The target was cytochrome c from Alloacidobacterium.

Target sequence: MMNCLRMFTVPRNLMIAALGALVFLTAGPAARSQTAPSTDAAGTFKSKCAVCHGADGAGTALGTRMHAPDLRSKEVQDQTPEALTKVITSGKNNMPAFGNRLDKDQIQKLVDYVKTLHTDSGAK

Starting nanobody, numbered sequentially rather than by an antibody scheme: QVQLVESGGGLVQAGGSLRLSCAASRSDVIVLLMGWYRQAPGKQRELVADILADGDANYADSVKGRFTIARDNAKNTAYLQMNSLKPEDTAVYYCNAHILDREYQNLWGQGTQVTVSS

Structure prediction before any mutation:
């Protein structure tokens, strides 16, 4: 059984063939500007997450009381997007579940945002 | 929009007991951490006890073994059972709750006087 078929169904090819409207593969910055998922995710993170995790992911006094991990740590940053999605969706320990308050797209954008919080100071 | 409703204070003799209650006015919010601080005249406000949703509780050393905090998550309500009260427990007790609604809120109750007479 080969799963190669799944990997080749990249819709990228459609953009070339079908659409004179598609000037090119998204040279259109509009889509990328709109996707500012880091902007929407940054706002969501500030309003819902930073109280415990800190604006930079380093934590807060409240987060320490709740045993929240440092989001910049290698232990968090090495988690798969799927594992982080599950934690945000279902909660873990004292972190509340957000699956009833955020949709899948918002949670995916938060996962991407958390991944931007990595630090080269992991040696410390 | 979310308020903390406090009850349970008053005057009691040394060695007596009181039970404080604090409820968030809405049950559809997430209460991250809930507890009590107290402030006696001329002193700084100090933590008495707090409790997480999983029941993990902290106590000030001065109240350990005498006070018990508990929480009913379905009602977003915390209770502070205060036993073996001493005159030095006399203070205004403030409920505090860290709440996530649409945004994070750090809420304080209006305060409840507890007076322990010798």
């Amino acid at each position: 059984m080969m799963n190669c078929l799944r990997m080749f169904t990249v819709p990228r090819n459609l953009m070339i063939a079908a659409l004179g409207a598609l000037v090119f593969l998204t040279a259109g910055p509009a889509a990328r500007s709109q996707t500012a998922p880091s902007t929407d995710a940054a706002g969501t993170f500030k309003s819902k997450c930073a109280v415990c995790h800190g604006a930079d992911g380093a934590g807060t006094a409240l987060g320490t009381r709740m045993h929240a991990p440092d989001l910049r740590s290698k232990e968090v940053q090495d988690q798969t997007p799927e594992a982080l999605t599950k934690v945000i969706t279902s909660g873990k320990n004292n972190m509340p579940a957000f699956g009833n308050r955020l949709d899948k797209d918002q949670i995916q954008k938060l996962v991407d945002y958390v991944k931007t919080l990595h630090t080269d100071s992991g040696a410390k | 929009q979310v308020q903390l409703v406090e009850s349970g204070g008053g005057l009691v003799q040394a060695g007596g007991s009181l039970r404080l209650s604090c409820a968030a006015s809405r049950s559809d919010v997430i209460v991250l951490l809930m507890g009590w601080y107290r402030q006696a005249p001329g002193k700084q406000r100090e933590l008495v006890a707090d409790i997480l949703a999983d029941g993990d509780a902290n106590y000030a050393d001065s109240v350990k073994g005498r006070f018990t905090i508990a929480r009913d998550n379905a009602k977003n309500t915390a209770y502070l059972q205060m036993n073996s009260l001493k005159p030095e427990d006399t203070a205004v007790y403030y409920c505090n709750a860290h709440i996530l609604d649409r945004e994070y809120q750090n809420l304080w109750g209006q305060g409840t006087q507890v007076t322990v007479s010798s």

All structures were modeled, so every effect on binding is a prediction rather than a measurement.

## Mutant 1

Leu32Phe/Asp54Glu was predicted to weaken binding greatly and was not kept. In CDR1, phenylalanine lay against the target's Met66 and Pro96, as leucine had. In CDR2, Asp54 had packed against and hydrogen-bonded to target Asn94, whereas glutamate only grazed Asn93 and Asn94. The longer acid probably overshot its partner, although the bulkier ring at position 32 may also have contributed.

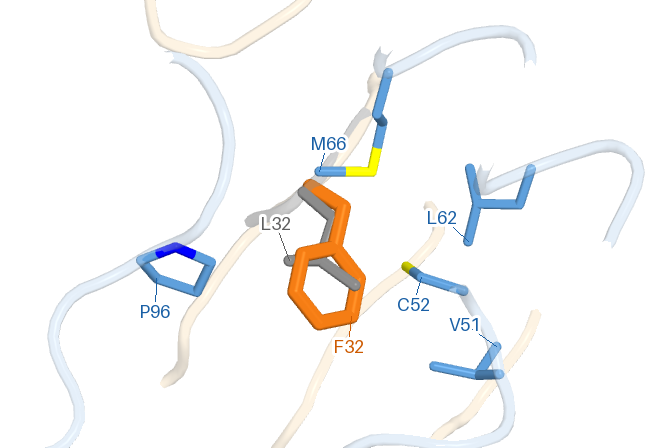
Leu32Phe beside target Leu62, Met66 and Pro96, with the old side chain in gray, the new one in orange and target residues in blue. The close-ups each come from a single predicted structure, whose polar contacts are dashed; a bond that most other predictions lack is treated as absent in the text.

## Mutant 2

Glu103Ala/Tyr104Asn, both in CDR3, ranked worse than the starting design. Residue 103 hardly reached target Ser47 in either form, and residue 104 stayed against target Val51. A polar amide may be a poor neighbor for valine, but the unchanged contacts left the cause uncertain.

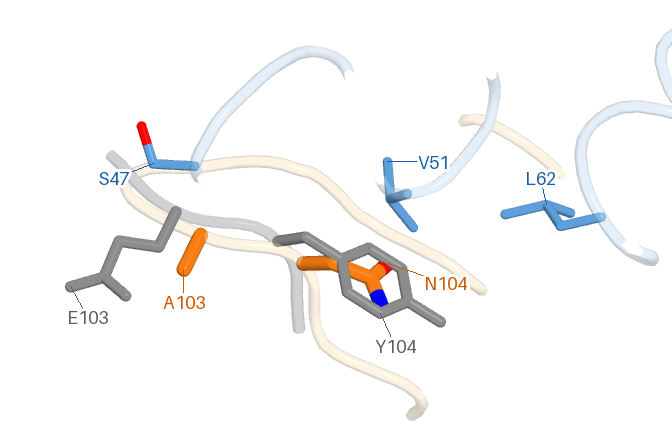
Glu103Ala and Tyr104Asn with target Ser47, Val51 and Leu62.

## Mutant 3

Ile30Pro/His98Phe was predicted to be harmful. In CDR1, Ile30 had rested on target Pro96 and Arg101, and proline kept only the latter. In CDR3, the new phenylalanine reached target Val51 as well as Leu62.

The pose shifted. Binder Leu100 gained packing on target Pro96 and Arg101, and Tyr104 formed a hydrogen bond to the target's Lys48 backbone. However, binder Asp28 lost its backbone hydrogen bond to target Arg101, and Leu33 left target Leu62. The new contacts apparently did not compensate for the disturbance.

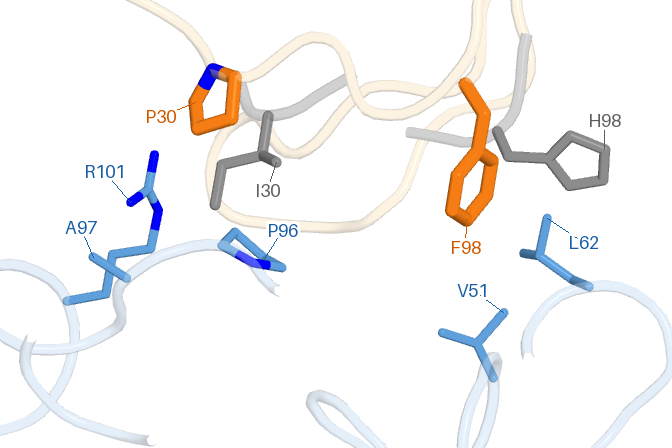
Ile30Pro and His98Phe with target Val51, Leu62, Pro96 and Arg101.

## Mutant 4

Leu32Thr/Arg102Asn ranked far worse than the starting design. Leu32 had covered target Met66 and Pro96, while Arg102 in CDR3 had made a backbone hydrogen bond with target Lys48. The mutant could not be placed reliably on the target, so its contacts were unknown. A short, polar threonine could plausibly have left the hydrophobic patch underfilled.

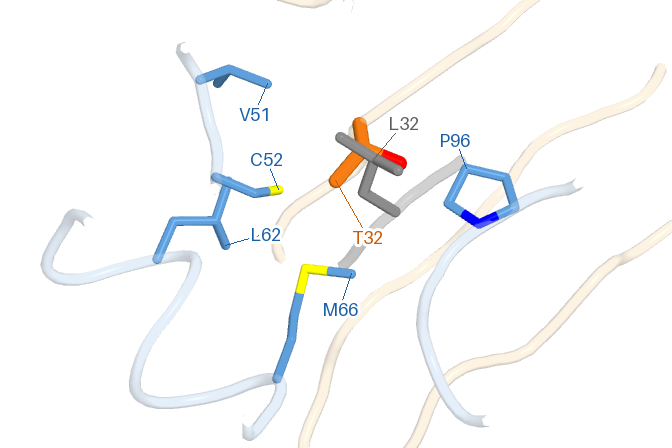
Leu32Thr with target Leu62, Met66 and Pro96.

## Mutant 5

Val29Ile/Asn58Lys was predicted to strengthen binding and became the best design so far. Residue 29 in CDR1 remained at the fringe of target Arg101. In CDR2, Asn58 had only brushed target Arg65, whereas lysine packed against it, although binder Leu33 lost its own contact with that arginine. Since both side chains are positive, any benefit from lysine presumably came from its long aliphatic stem. The two mutations were not tested separately.

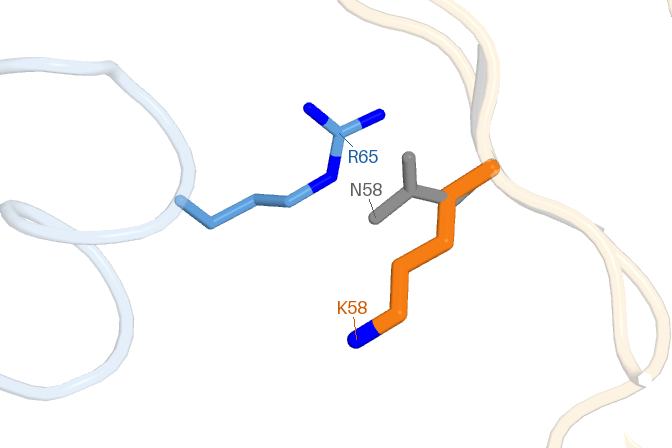
Asn58Lys beside target Arg65.

## Mutant 6

Leu52His/Asp54Asn, both in CDR2, was predicted to bind much worse than mutant 5. Histidine retained leucine's packing on target Arg65, Met66 and Asn94 and added hydrogen bonds to Arg65 and Asn94. Binder Leu33 also returned to Arg65. Asn54 still hydrogen-bonded to target Asn94 but no longer packed against it. The ring may have crowded this site, and the extra hydrogen bonds did not translate into a better prediction.

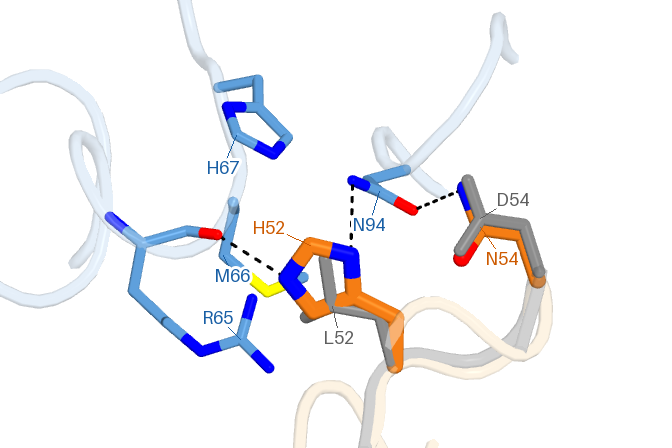
Leu52His and Asp54Asn with target Arg65, Met66, His67 and Asn94, the old binder superimposed on the new pose.

## Mutant 7

Ala53Pro/Glu103Gly ranked better than mutant 5 and replaced it as the best design so far. Ala53 in CDR2 had scarcely touched target Asn94, but proline packed on both Met66 and Asn94, and binder Leu33 regained target Arg65. Residue 103 stayed marginal to target Ser47. The contacts pointed to proline, which offers a compact nonpolar surface and may stiffen the loop, though a contribution from glycine could not be excluded.

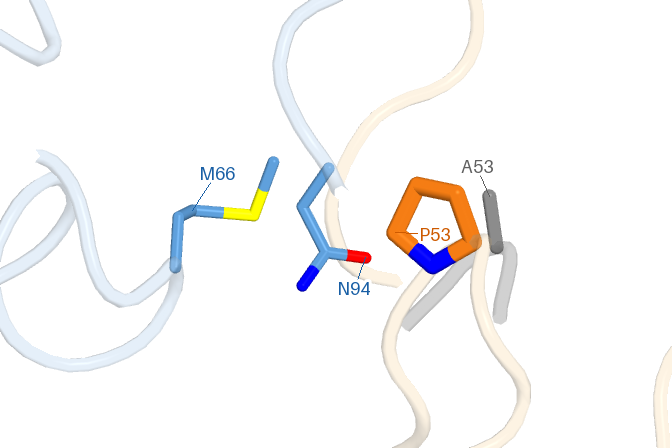
Ala53Pro with target Met66 and Asn94.

## Mutant 8

Pro53Gly/Arg102Asp was predicted to leave binding about the same, and mutant 7 was retained. Glycine gave up proline's packing on target Met66 and Asn94, and neighboring Asp54 lost its packing and backbone hydrogen bond with Asn94. Meanwhile, Asp102 preserved the backbone hydrogen bond with target Lys48 and added a salt bridge to it. A favorable charge pair in CDR3 may have offset a looser CDR2.

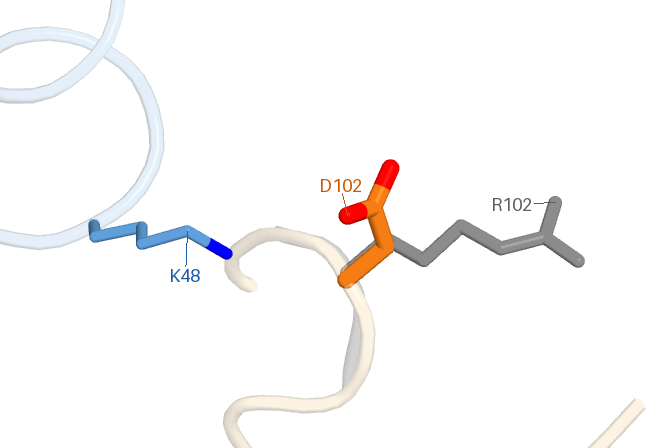
Arg102Asp beside target Lys48.

## Mutant 9

Ile51Val/Asp101Leu was predicted to be harmless but brought no gain and was not carried forward. Binder residue 51 in CDR2 only skimmed target Arg65 before and after. In CDR3, Asp101 had been in slight contact with target Lys48, and leucine grazed both Lys48 and Arg101. Both positions seemed too peripheral for these changes to matter.

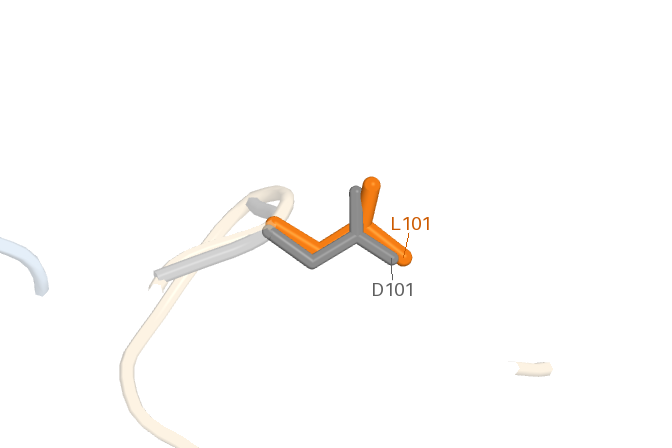
Asp101Leu, with no target residue close enough to be drawn.

## Mutant 10

Leu52Tyr/Asp101Leu ranked far below mutant 7. Tyrosine hydrogen-bonded to the backbone of target Arg65 and packed on Arg65, His67 and Asn94, but lost leucine's contact with Met66. Binder Leu33 came away from target Leu62 and Arg65, and Asp54 lost a hydrogen bond to Asn94. Leu101 remained peripheral and had been tolerated in mutant 9, so tyrosine was the likely cause. Like histidine, it seemed too bulky for position 52.

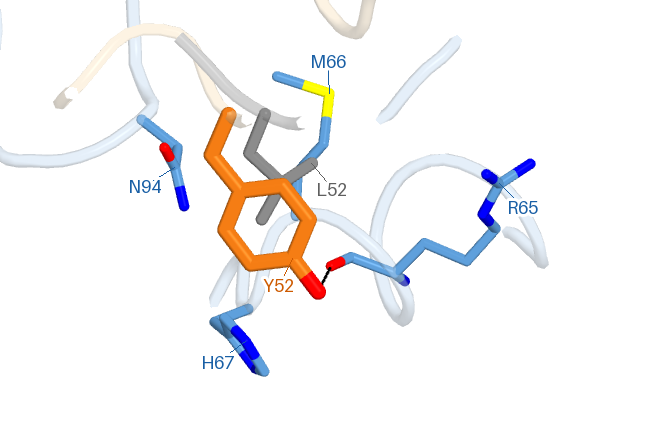
Leu52Tyr with target Arg65, Met66, His67 and Asn94.

## Mutant 11

Asp50Arg/Ala57Asp, both in CDR2, was predicted to weaken binding. Asp50 had formed a salt bridge with target Arg65, which the new arginine hardly touched. Residue 57 went from a glancing contact with Arg65 to no stable contact. Binder Leu33 also lost its packing on Arg65, and Asp56 lost both its salt bridge and its backbone hydrogen bond there. Placing a positive charge opposite the target's arginine probably disrupted the surrounding network.

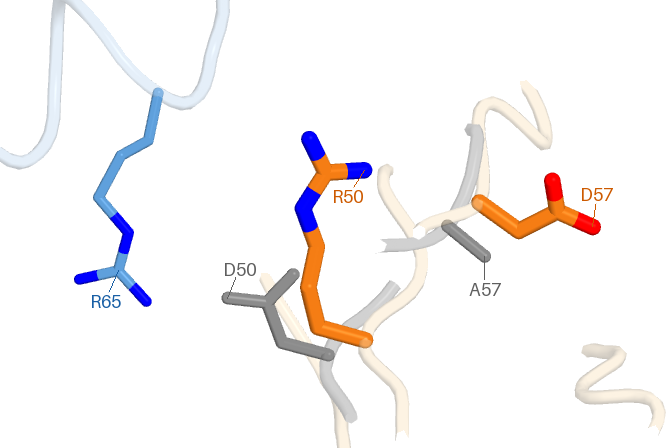
Asp50Arg and Ala57Asp with target Arg65.

## Mutant 12

Leu32Tyr/His98Phe was predicted to be very harmful. Tyrosine occupied leucine's place on target Met66 and Pro96, and phenylalanine took over histidine's contact with target Leu62, so the contacts did not explain the drop. Every replacement of Leu32 had now ranked far worse, suggesting a need for leucine's size and shape. None was made alone, however, and His98Phe had also been part of the unfavorable mutant 3.

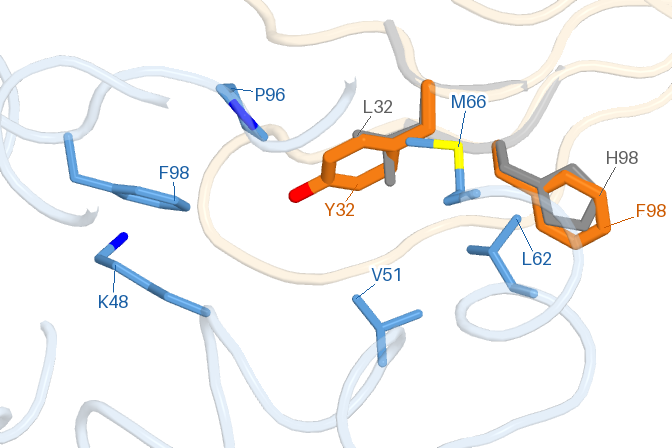
Leu32Tyr and His98Phe with target Val51, Leu62, Met66 and Pro96, the old binder superimposed on the new pose.

## Mutant 13

Ile30Val/Asp54Gly was predicted to bind much worse than mutant 7. Valine maintained the packing on target Pro96 and Arg101, and binder Ile29 gained a backbone hydrogen bond with that arginine. Glycine kept the backbone hydrogen bond with target Asn94 but lost aspartate's side-chain hydrogen bond and packing. Binder Asp56 also lost its salt bridge to target Arg65. Together with mutant 1, this suggested that position 54 needed a polar side chain of the right length.

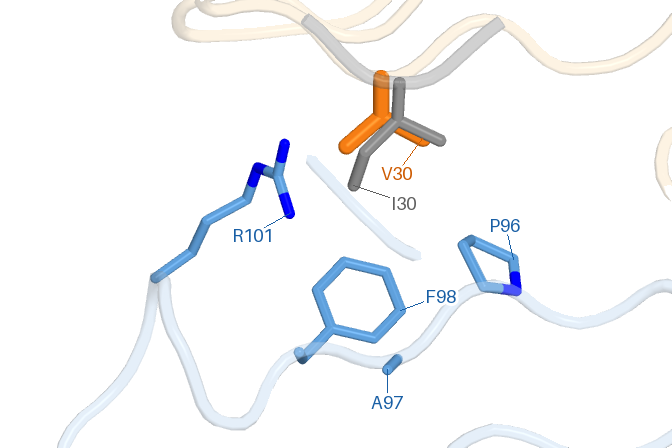
Ile30Val with target Pro96, Phe98 and Arg101.

## Mutant 14

Asp54Asn/Asp56Trp ranked about level with mutant 7 and was not kept. Asn54 retained the packing and backbone hydrogen bond with target Asn94, though not the side-chain bond. Asp56 had engaged target Arg65 through a salt bridge and a backbone hydrogen bond and had hydrogen-bonded to His67, whereas tryptophan simply packed on His67. Binder Asp28 lost its backbone hydrogen bond to target Arg101. Aromatic packing may have replaced the polar interactions, and the tolerance of Asn54 pointed to histidine as the main liability in mutant 6.

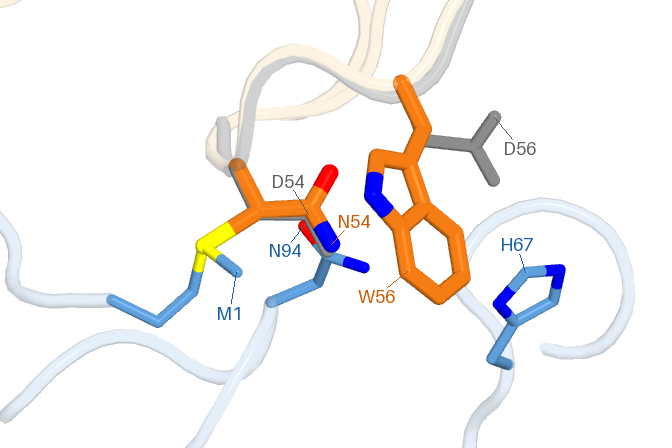
Asp54Asn and Asp56Trp with target His67 and Asn94, the old binder superimposed on the new pose.

## Mutant 15

Asp50Ser/Leu100Glu was predicted to weaken binding sharply. Serine exchanged the salt bridge with target Arg65 for hydrogen bonds, and binder Asp56 lost its salt bridge there too. In CDR3, Leu100 had packed on target Lys48 and Phe98. Glutamate formed a salt bridge with Lys48 instead, while binder Arg102 lost its backbone hydrogen bond with that lysine. The new charge pair was apparently insufficient to make up for the lost nonpolar packing and the weaker hold on Arg65.

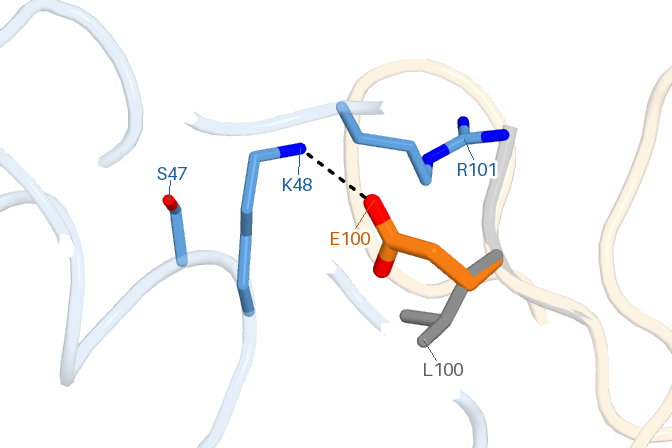
Leu100Glu with target Ser47, Lys48 and Arg101, the old binder superimposed on the new pose.

## Mutant 16

Leu52Thr/Asp54Asn was predicted to be helpful and succeeded mutant 7 as the best design so far. Threonine kept leucine's packing on target Arg65, Met66 and Asn94 and added a hydrogen bond to Asn94. Asn54 preserved all of aspartate's interactions with that residue. Threonine was the likelier source of the gain, since it could supply a polar partner without the bulk of histidine or tyrosine, but it was not tested alone.

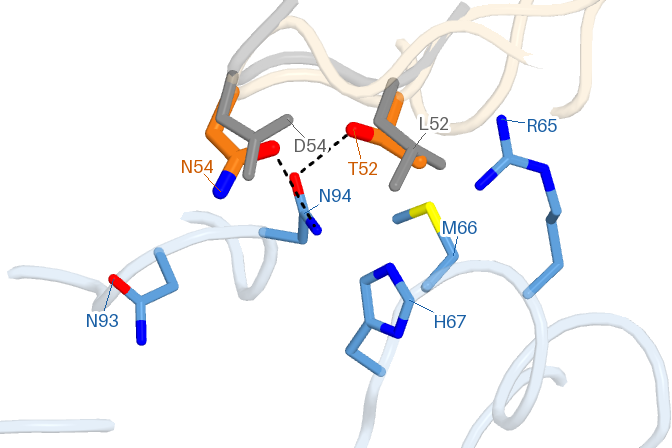
Leu52Thr and Asp54Asn with target Arg65, Met66, Asn93 and Asn94.

## Mutant 17

Thr52Ser/Tyr104Ala ranked about the same as mutant 16 and was not carried forward. Serine kept the hydrogen bond to target Asn94 but lost threonine's packing, while binder Asn54 gained contact with target Asn93. Alanine still lay against target Val51. A small hydroxyl-bearing residue thus seemed sufficient at position 52, and the ring at position 104 appeared dispensable.

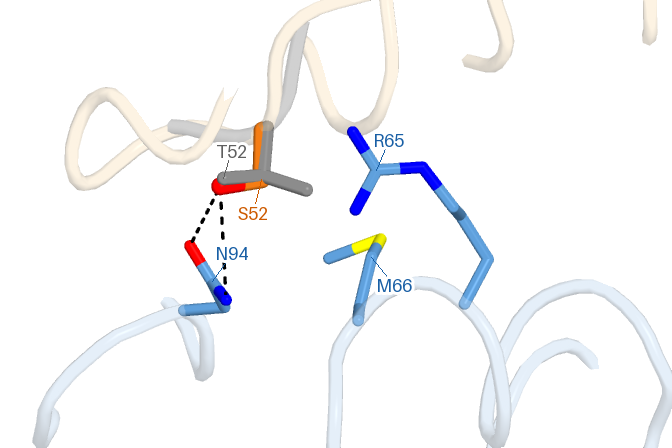
Thr52Ser with target Arg65, Met66 and Asn94.

## Mutant 18

Ala57Asp/Tyr104Ile was predicted to bind worse than mutant 16. Residue 57 remained at the edge of target Arg65, and isoleucine packed on target Val51 as tyrosine had, so the contacts offered no clear explanation. Ala57Asp had also appeared in the unfavorable mutant 11, but a poor fit of the branched isoleucine was possible as well.

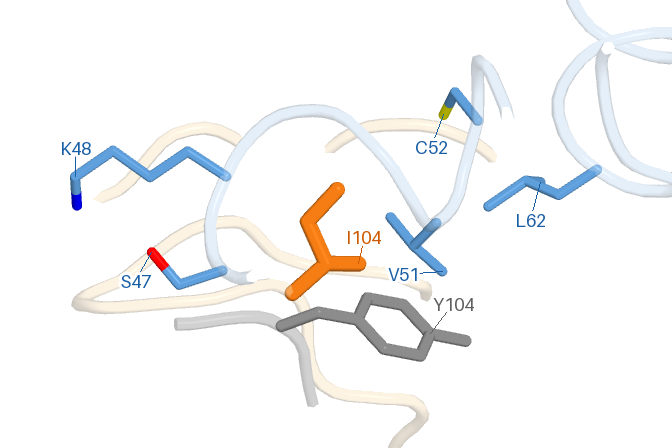
Tyr104Ile with target Ser47, Lys48, Val51 and Leu62.

## Final design and target preferences

Mutant 16 was the best design overall, carrying Val29Ile/Leu52Thr/Ala53Pro/Asp54Asn/Asn58Lys/Glu103Gly. It ranked far better than the starting design, and its interface was predicted with confidence.

Final sequence: QVQLVESGGGLVQAGGSLRLSCAASRSDIIVLLMGWYRQAPGKQRELVADITPNGDAKYADSVKGRFTIARDNAKNTAYLQMNSLKPEDTAVYYCNAHILDRGYQNLWGQGTQVTVSS

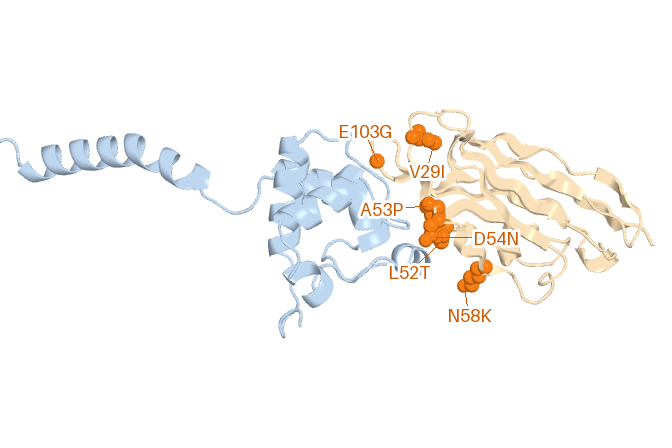
The final complex, with the target in pale blue, the binder in pale orange and the side chains that differ from the start as orange spheres.

Because mutations came in pairs, preferences at single positions remained inferences. The predictions favored aliphatic side chains over the target's nonpolar surfaces: binder Ile30 on Pro96, Phe98 and Arg101, Leu32 on Met66 and Pro96, Leu33 on Leu62 and Arg65, and Leu100 on Lys48 and Phe98. Binder His98 on target Leu62 was best left unchanged.

In CDR2, they favored an acid at position 50 to pair with target Arg65, with Lys58 packed alongside. Target Asn94 was best met by threonine or serine at binder position 52, a compact proline at 53, and asparagine or aspartate at 54. There was more latitude at binder position 56, which accepted aspartate or tryptophan against target His67, at 102, which accepted arginine or aspartate beside Lys48, and at 104, which accepted tyrosine or alanine on Val51.

The predictions disfavored designs with rings at binder positions 32 or 52, threonine at 32, proline or valine at 30, glutamate or glycine at 54, loss of the acid at 50, aspartate at 57, phenylalanine at 98, glutamate at 100, or asparagine or isoleucine at 104. Added hydrogen bonds and salt bridges tended to be favored only when the surrounding packing was preserved.